Designing a nanobody against ribosomal protein bS18

The chemical problem at this site is a crowded mix: basic and acidic side chains lie among exposed hydrophobic ones, so a binder has to cover greasy patches without stranding a charge. The target is bS18, a protein of the bacterial small ribosomal subunit. All structures and binding outcomes here are computed, with no experiments behind them.

Target sequence: MAFKKKFAPRRKFCRFCADKELPIDYKRADILRDFITERGKIIARRITGTCAHHQRVLTREIKRARQMALLIYTATHSSDVKKKSIL

Starting nanobody: EVQLVESGGGLVQPGGSLRLSCTASGMISRILFMGWYRQAPGNQRELAATILSKGSTIYADSVKGRFTISRDKNTVYLQMNSLKPEDTAVYYCHLIEITPDDDGNDYWGQGTQVTVSS

Here is the predicted structure of the unmutated complex.
Amino acid sequence: MAFKKKFAPRRKFCRFCADKELPIDYKRADILRDFITERGKIIARRITGTCAHHQRVLTREIKRARQMALLIYTATHSSDVKKKSIL
Amino acid sequence: EVQLVESGGGLVQPGGSLRLSCTASGMISRILFMGWYRQAPGNQRELAATILSKGSTIYADSVKGRFTISRDKNTVYLQMNSLKPEDTAVYYCHLIEITPDDDGNDYWGQGTQVTVSS
């Protein structure tokens, strides 16, 4: 099985590499919340395409924001209320 | 299940403009990101623009100031101004969704050809 690796399909450019004006900072919850789920879980880099370096920084800053109560848990009182289509 | 349909490509002279659109259908989960990638012959696919779920926009350096991404519900648009021959590529719509179990899926359109030729 003489196969050379081809990684062309996984060239989802890291958005933080592409746009240096996009800060990774615990005080910028408006940016950080697009990288967590509604339940507050940090979205894996395989989904977003974030590079390993920026993923580590992102994880650190999200955890800092949680500790400072700047990123709160999802305040969903009823788990069955999610009936709206985003489309 | 999710389908992306692009339109708006074509042939244009340098300095010209085109507006791409992409409509997602069949989707019932949360859209995380929508955007456009492009691939010129012999090159790897590269990011052109992304719009995040809260409306923030991200552009590759090569298109900043010339391209504008916007979104209306399940449709994303790319306004391309001041087009250059280097912008010649197939442009692919891309969508990342987050499923209710906090996993993710991504989807690609078929692509639309943009040709900038003098």

Numbering is sequential along each chain, with no antibody scheme applied. Every edit is in the binder, and each round is compared with the template, meaning the best design so far.

Round 1. Predicted binding after S56T, in CDR2, is better than that of the starting template. Serine has no steady contact, whereas threonine brushes target L22, D30, I31 and D34. Its extra methyl may begin to fill that partly hydrophobic spot, although binder D102 loses a hydrogen bond to target T37. T56 is carried forward.

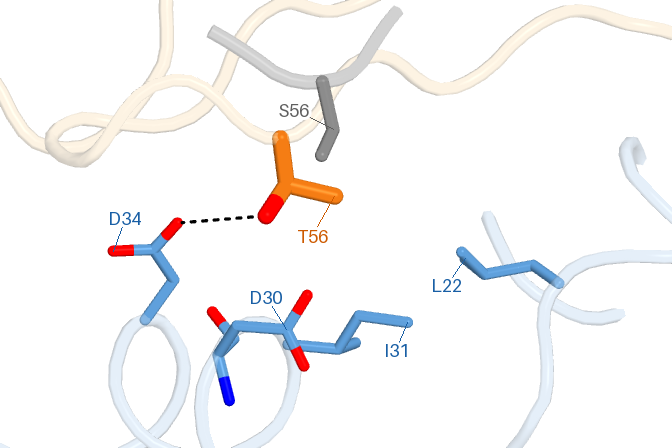
S56T beside target L22, D30, I31 and D34, with the old side chain in gray, the new one in orange and target residues in blue. Only one of the repeated predictions is pictured each time, with dashes for its possible hydrogen bonds; the description keeps to bonds found in a majority of the models.

Round 2. Consider S53A, G55D and T56N in CDR2 with G104D in CDR3, which together worsen predicted binding greatly. The variant has no reliable placement on the target, so only the old contacts can guide us. Alanine removes the hydroxyl that bonds to target D34, and the new aspartates replace glycines lying near target D34 and I47. Any of these could hurt.

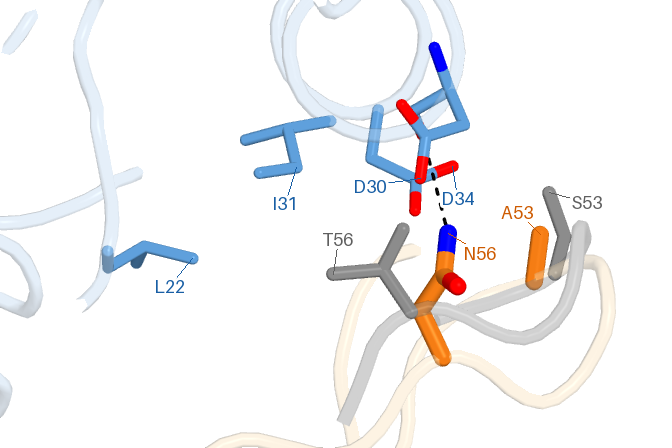
T56N and S53A with target L22, D30, I31 and D34.

Round 3. For the variant with I58R in CDR2 and D103E in CDR3, predicted binding strength shrinks sharply. Again, no trustworthy complex emerges. In the template, I58 rests against target R15, D19 and L22, and D103 forms a salt bridge with target R46. Arginine might clash electrostatically with R15, but the longer acid could also be responsible.

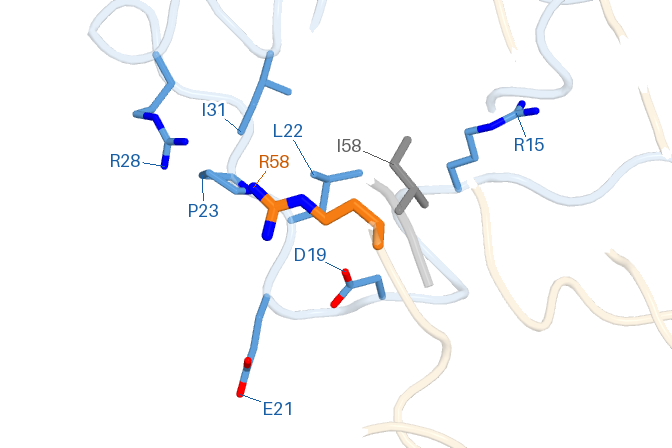
I58R among target R15, D19, E21, L22, P23, R28 and I31.

Round 4. Variant L52I, in CDR2, has lower predicted affinity than the template. Leucine touches target D34 and F35, while isoleucine keeps only D34. Hydrogen bonds from binder T50 to target R15 and from the binder K54 backbone to target D34 also go, as does binder I96's contact with target I47. Branching closer to the backbone apparently fits less well.

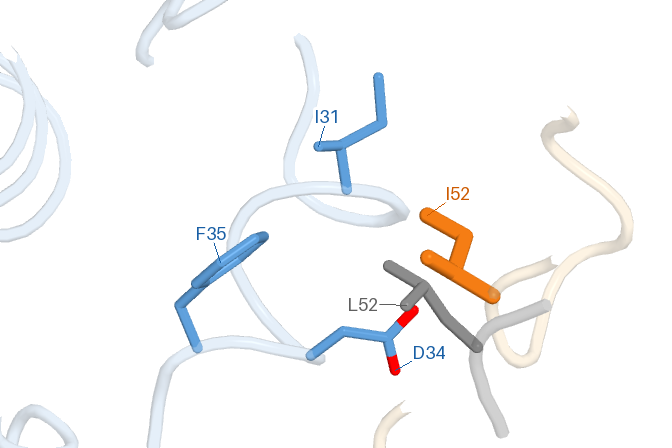
L52I with target I31, D34 and F35.

Round 5. Modelled binding after I96Y and D102E, both in CDR3, is far worse than the template's. I96 had covered target I47, and D102 had touched target T37 and formed salt bridges with R39 and K41. The variant cannot be placed with confidence, so whether the bulky ring or the lengthened acid is at fault stays open.

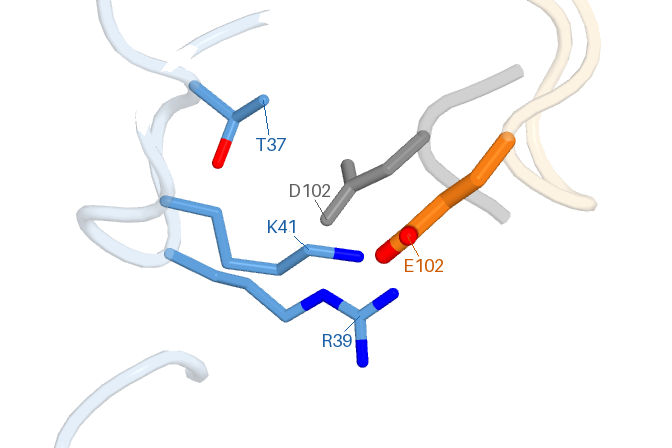
D102E with target T37, R39 and K41, the variant overlaid on the earlier design's pose.

Round 6. Consider L32K in CDR1 with G104A in CDR3, a pair that improves predicted binding greatly. L32 lay against target I43, whereas lysine hydrogen-bonds to the backbone of target R33 and I36 and touches D34. Alanine now covers I43, where glycine had only grazed target I47. Framework Y37 also switches its hydrogen bond from target R15 to the backbone of target F13. The two edits plausibly divide the polar and hydrophobic jobs, though neither is tested alone. Both join the template.

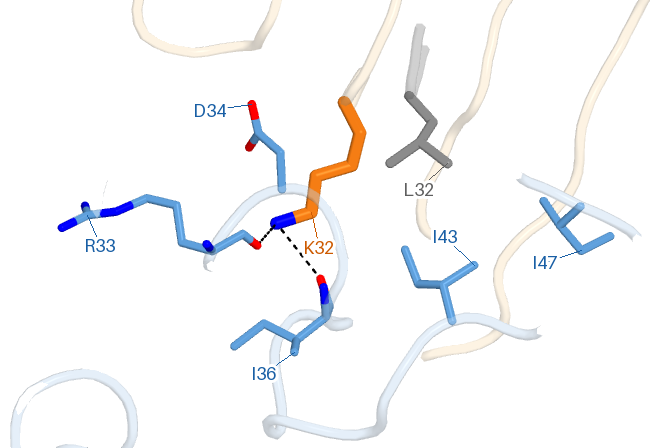
L32K with target R33, D34, I36, I43 and I47.

Round 7. For the P100V variant, in CDR3, predicted binding strength persists at about the same level. Neither residue makes a lasting target contact, and the loop seems not to need proline's rigidity. The template is unchanged.

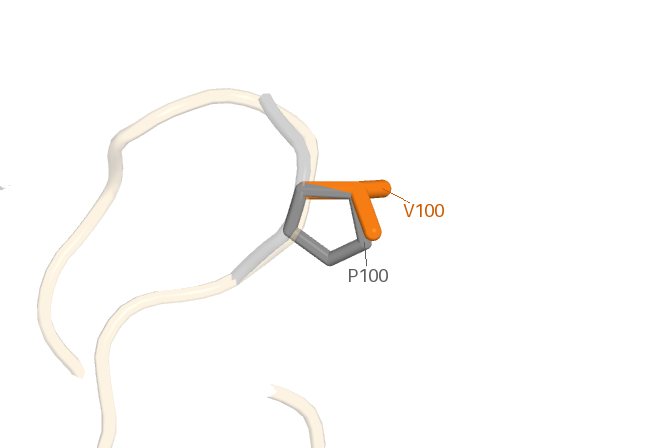
P100V, with the old binder overlaid on the new pose and no target residue close enough to draw.

Round 8. The variant with G55T in CDR2 and I96V in CDR3 comes out lower in predicted affinity. Position 55 has no steady contact either way. I96 spans target I47 and T48, but the shorter valine reaches only I47. Binder Y37 also loses its hold on target F13 and R15, and the binder S53 backbone loses its bond to target D34. Reduced reach or a stiffer CDR2 could explain the decline.

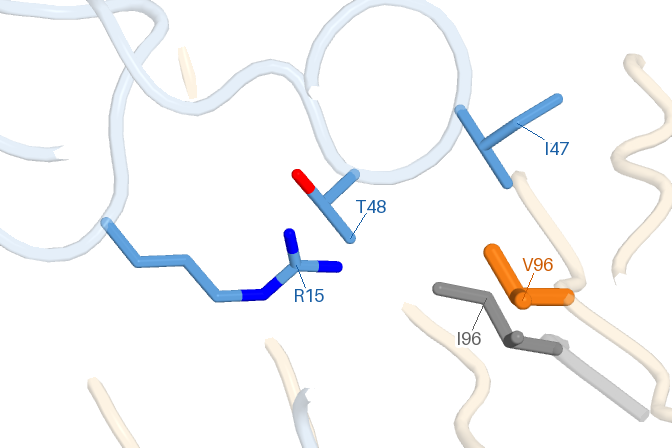
I96V with target R15, I47 and T48.

Round 9. Predicted binding after K54D, in CDR2, is far worse than the template's. Lysine sits near the like charge of target R33, so an acid looks tempting. But aspartate ends up near two target acids, D30 and D34, and repulsion from them is the likely cost. Framework contacts with target F13, R15 and A18 also drop away.

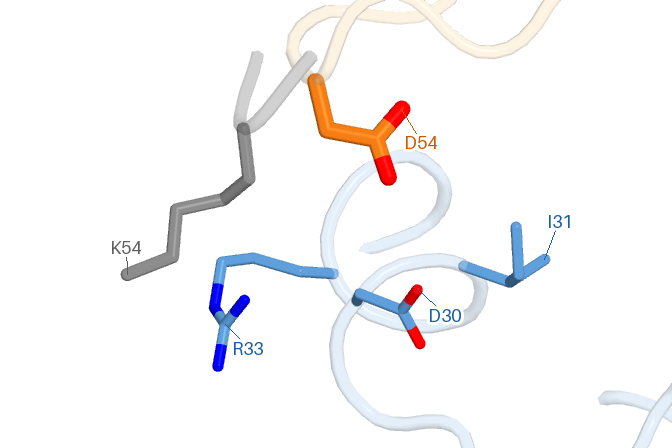
K54D with target D30, I31 and R33.

Round 10. Consider K54R, which leaves predicted binding about where it was. Arginine now rests against target R33 while keeping the same like-charge proximity. Either base seems acceptable beside the target's acids, and the template keeps lysine.

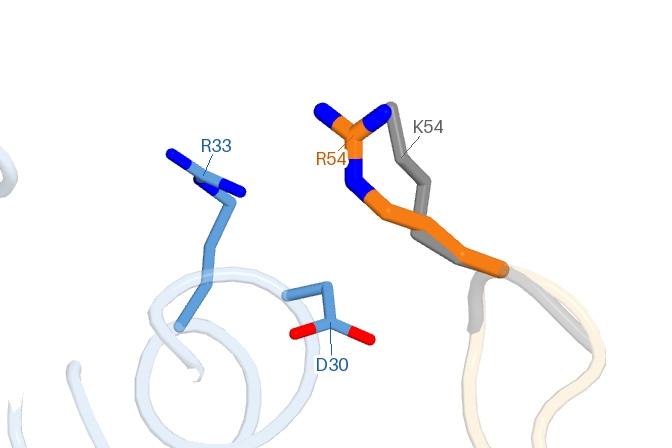
K54R with target D30 and R33.

Round 11. For the K32N variant, in CDR1, predicted binding strength holds roughly steady. Lysine bonds to the backbone of target R33 and I36, asparagine to that of D34 and I36, and both touch D34. This suggests that reaching the backbone with a hydrogen-bond donor matters more here than carrying a charge. K32 stays.

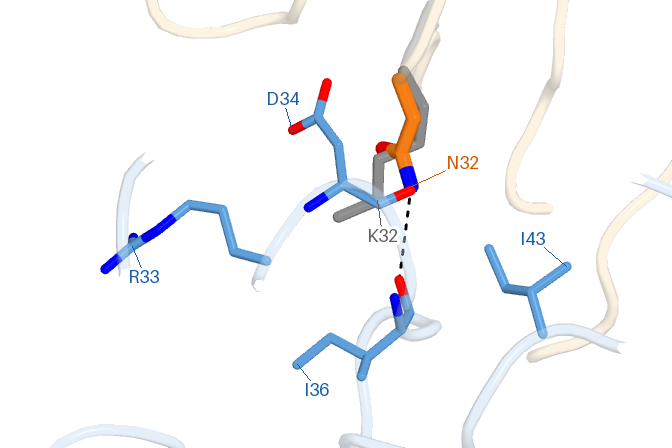
K32N with target R33, D34, I36 and I43.

Round 12. The variant combining K54R and Y59F in CDR2 with P100E and D101Y in CDR3 has higher predicted affinity. R54 lies against target D30 and R33, position 59 keeps its backbone hydrogen bond to target D19, and positions 100 and 101 still make no steady contact. Elsewhere, binder T56 settles onto target I31 and binder A104 onto target I47. Since K54R alone was neutral, the gain may come from the other edits or from the combination, perhaps through loop shape. All four are carried forward.

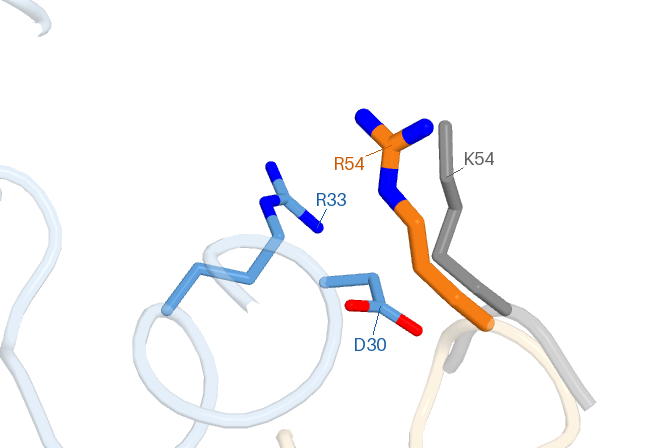
K54R with target D30 and R33.

Round 13. Computed binding after T50Y and F59K, both in CDR2, is worse than the template's. Like threonine, tyrosine touches and hydrogen-bonds to target R15, and position 59 retains its backbone bond to target D19. However, binder Y37 no longer packs against R15, and binder H94 loses its hydrogen bond to it. The ring may crowd these neighbours, though F59K could contribute.

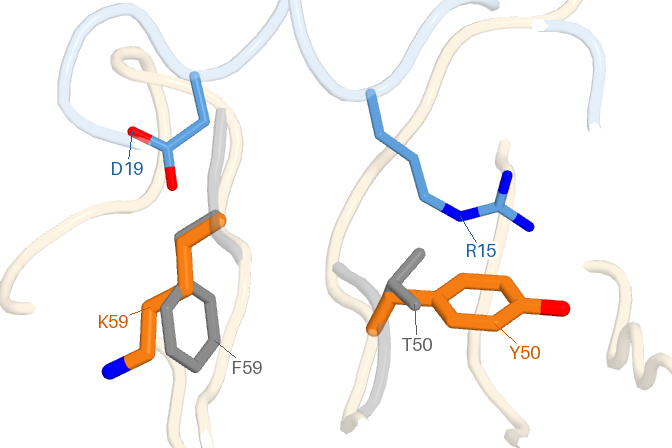
T50Y and F59K with target R15 and D19.

Round 14. Consider R54I, in CDR2, which worsens predicted binding. Isoleucine keeps the contact with target D30 but gives up R33, and binder T56 and A104 slip off target I31 and I47, respectively. Removing the like-charge pair brings no net benefit. Taken with the lysine and aspartate results, this suggests that a positive charge near the target's acids is useful.

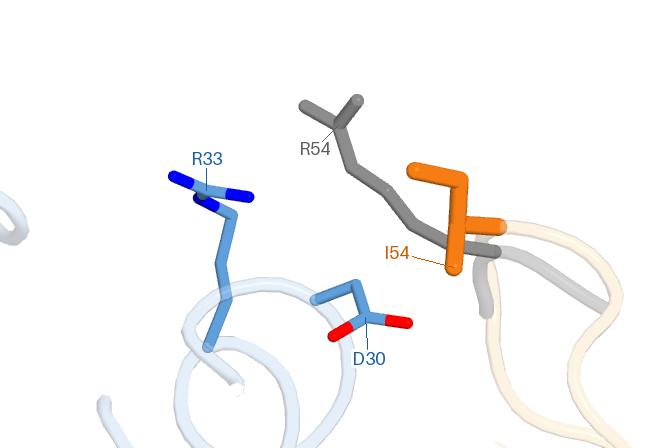
R54I with target D30 and R33.

Round 15. For the variant with F33L in CDR1 and T50V in CDR2, predicted binding strength falls steeply. F33 spans target R15, D34 and F35, while leucine reaches only D34. Valine still touches R15 but has no hydroxyl to bond with it. Both edits strip contacts from the same arginine, so their effects cannot be separated.

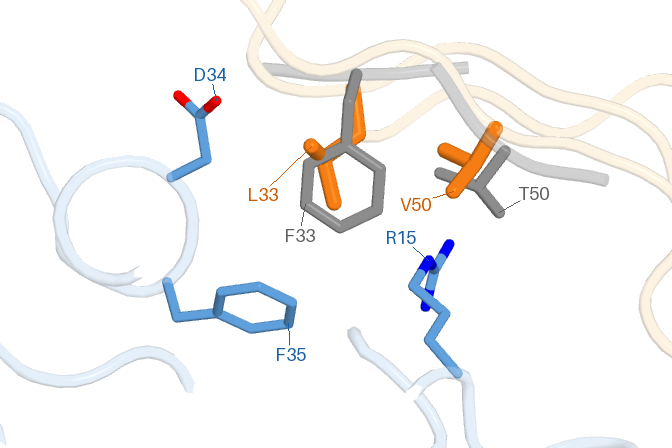
F33L and T50V with target R15, D34 and F35.

Round 16. The variant with T50S, L52E, S53T and I58L, all in CDR2, is far lower in predicted affinity. Serine keeps the hydrogen bond to target R15 but loses the packing. Glutamate gives up target I31 and puts a negative charge beside target D34, T53 loses both hydrogen bonds to D34, and L58 lets go of target D19. The changes around D34 look especially unfavorable, but no single edit is isolated.

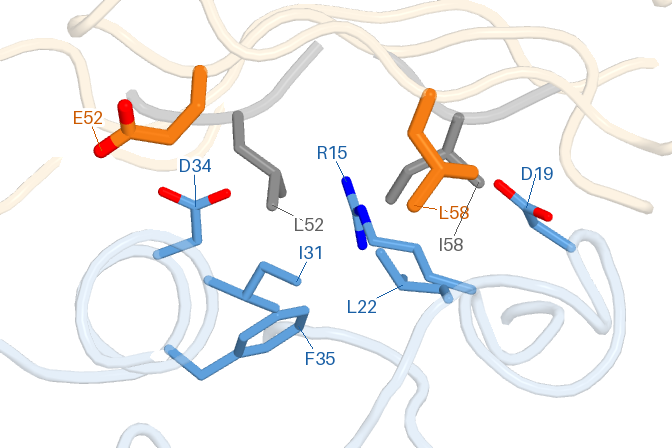
I58L and L52E with target R15, D19, L22, I31, D34 and F35.

Round 17. Predicted binding after L52F, in CDR2, is far worse than the template's. Leucine here touches target I31 and D34, while phenylalanine touches D34 and F35. Binder T56 also loses I31, and binder Y37 stops packing against target R15. With isoleucine also faring worse, this spot appears to select for leucine's shape over hydrophobicity alone.

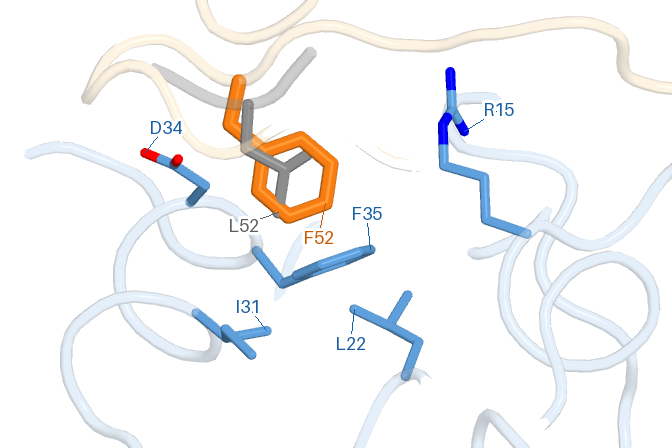
L52F with target R15, L22, I31, D34 and F35.

Round 18. Consider T50W, in CDR2, which worsens modelled binding greatly. Tryptophan still contacts target R15 but loses threonine's hydrogen bond. Binder F33, Y37 and Q44 lose packing against target F35, R15 and R10, respectively. The large ring probably disturbs the fit around R15, consistent with the earlier tyrosine variant.

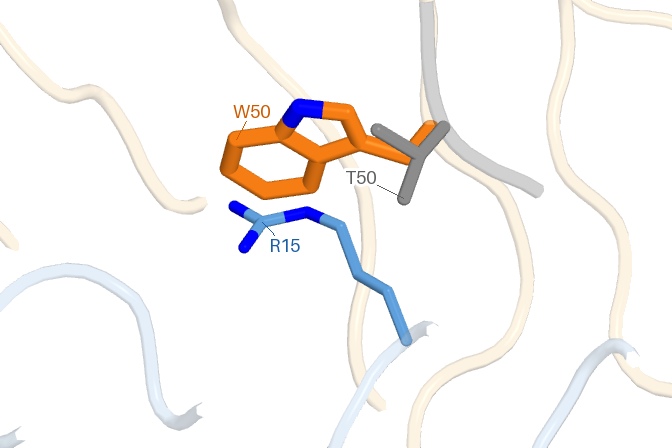
T50W with target R15.

Round 19. For the variant with F59W in CDR2 and A104L in CDR3, predicted binding strength shrinks a great deal. The backbone bond from position 59 to target D19 survives, and leucine touches target I43 and I47 just as alanine does. Yet binder L52 loses target I31, the S53 backbone loses target D34, and R54 shifts from target D30 to D34. Added bulk may displace the binder, but the local contacts do not show which edit is responsible.

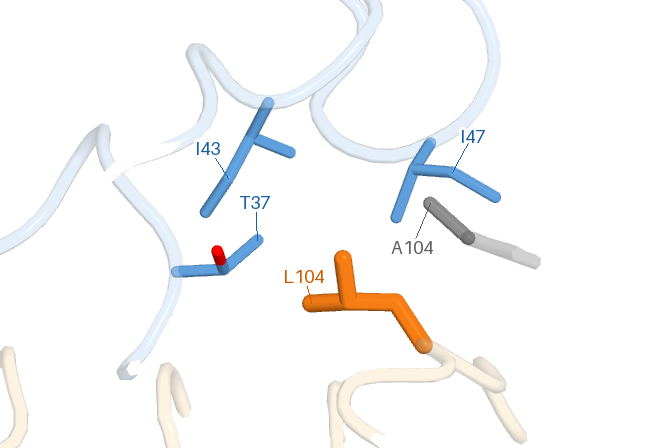
A104L with target T37, I43 and I47.

The best design overall is the one from round 12, carrying L32K, K54R, S56T, Y59F, P100E, D101Y and G104A. Its modelled interface is confident, and its predicted binding is far better than that of the starting nanobody.

Final sequence: EVQLVESGGGLVQPGGSLRLSCTASGMISRIKFMGWYRQAPGNQRELAATILSRGTTIFADSVKGRFTISRDKNTVYLQMNSLKPEDTAVYYCHLIEITEYDDANDYWGQGTQVTVSS

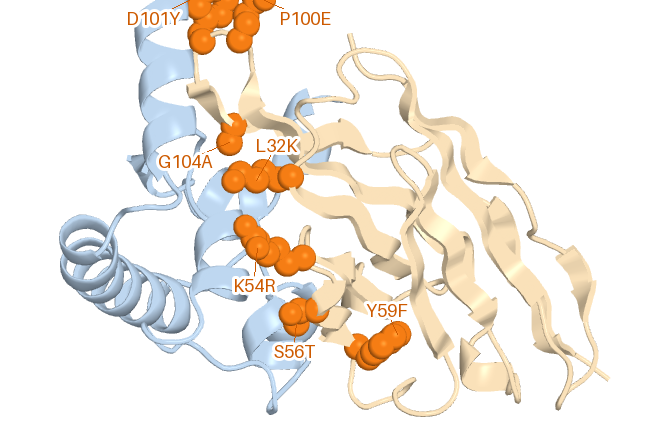
The whole final complex, with the target pale blue, the binder pale orange and side chains that differ from the start as orange spheres.

So what does this target want? The predictions favor surrounding target R15 with a close-fitting group of binder residues: small, hydroxyl-bearing T50, aromatic F33 and Y37, hydrophobic I58, and H94 as a further hydrogen-bond partner. Around target D30 to I36, they favor leucine at binder 52, serine at 53, a base at 54, threonine at 56, and a donor such as lysine or asparagine at 32.

In CDR3, the favored design covers target I43, I47 and T48 with I96, I98 and a small A104, while D102 hydrogen-bonds along the target's T37 to K41 stretch. The framework contributes too, contacting target K12 and F13 and forming a salt bridge from binder K64 to target D19. Binder position 100 appears tolerant.

The predictions argue against acids near target D30 and D34, large rings at binder 50 or 52, and the loss of the positive charge at 54. Even conservative swaps deserve caution where the fit is close, since a residue can keep its own contacts while its neighbours lose theirs.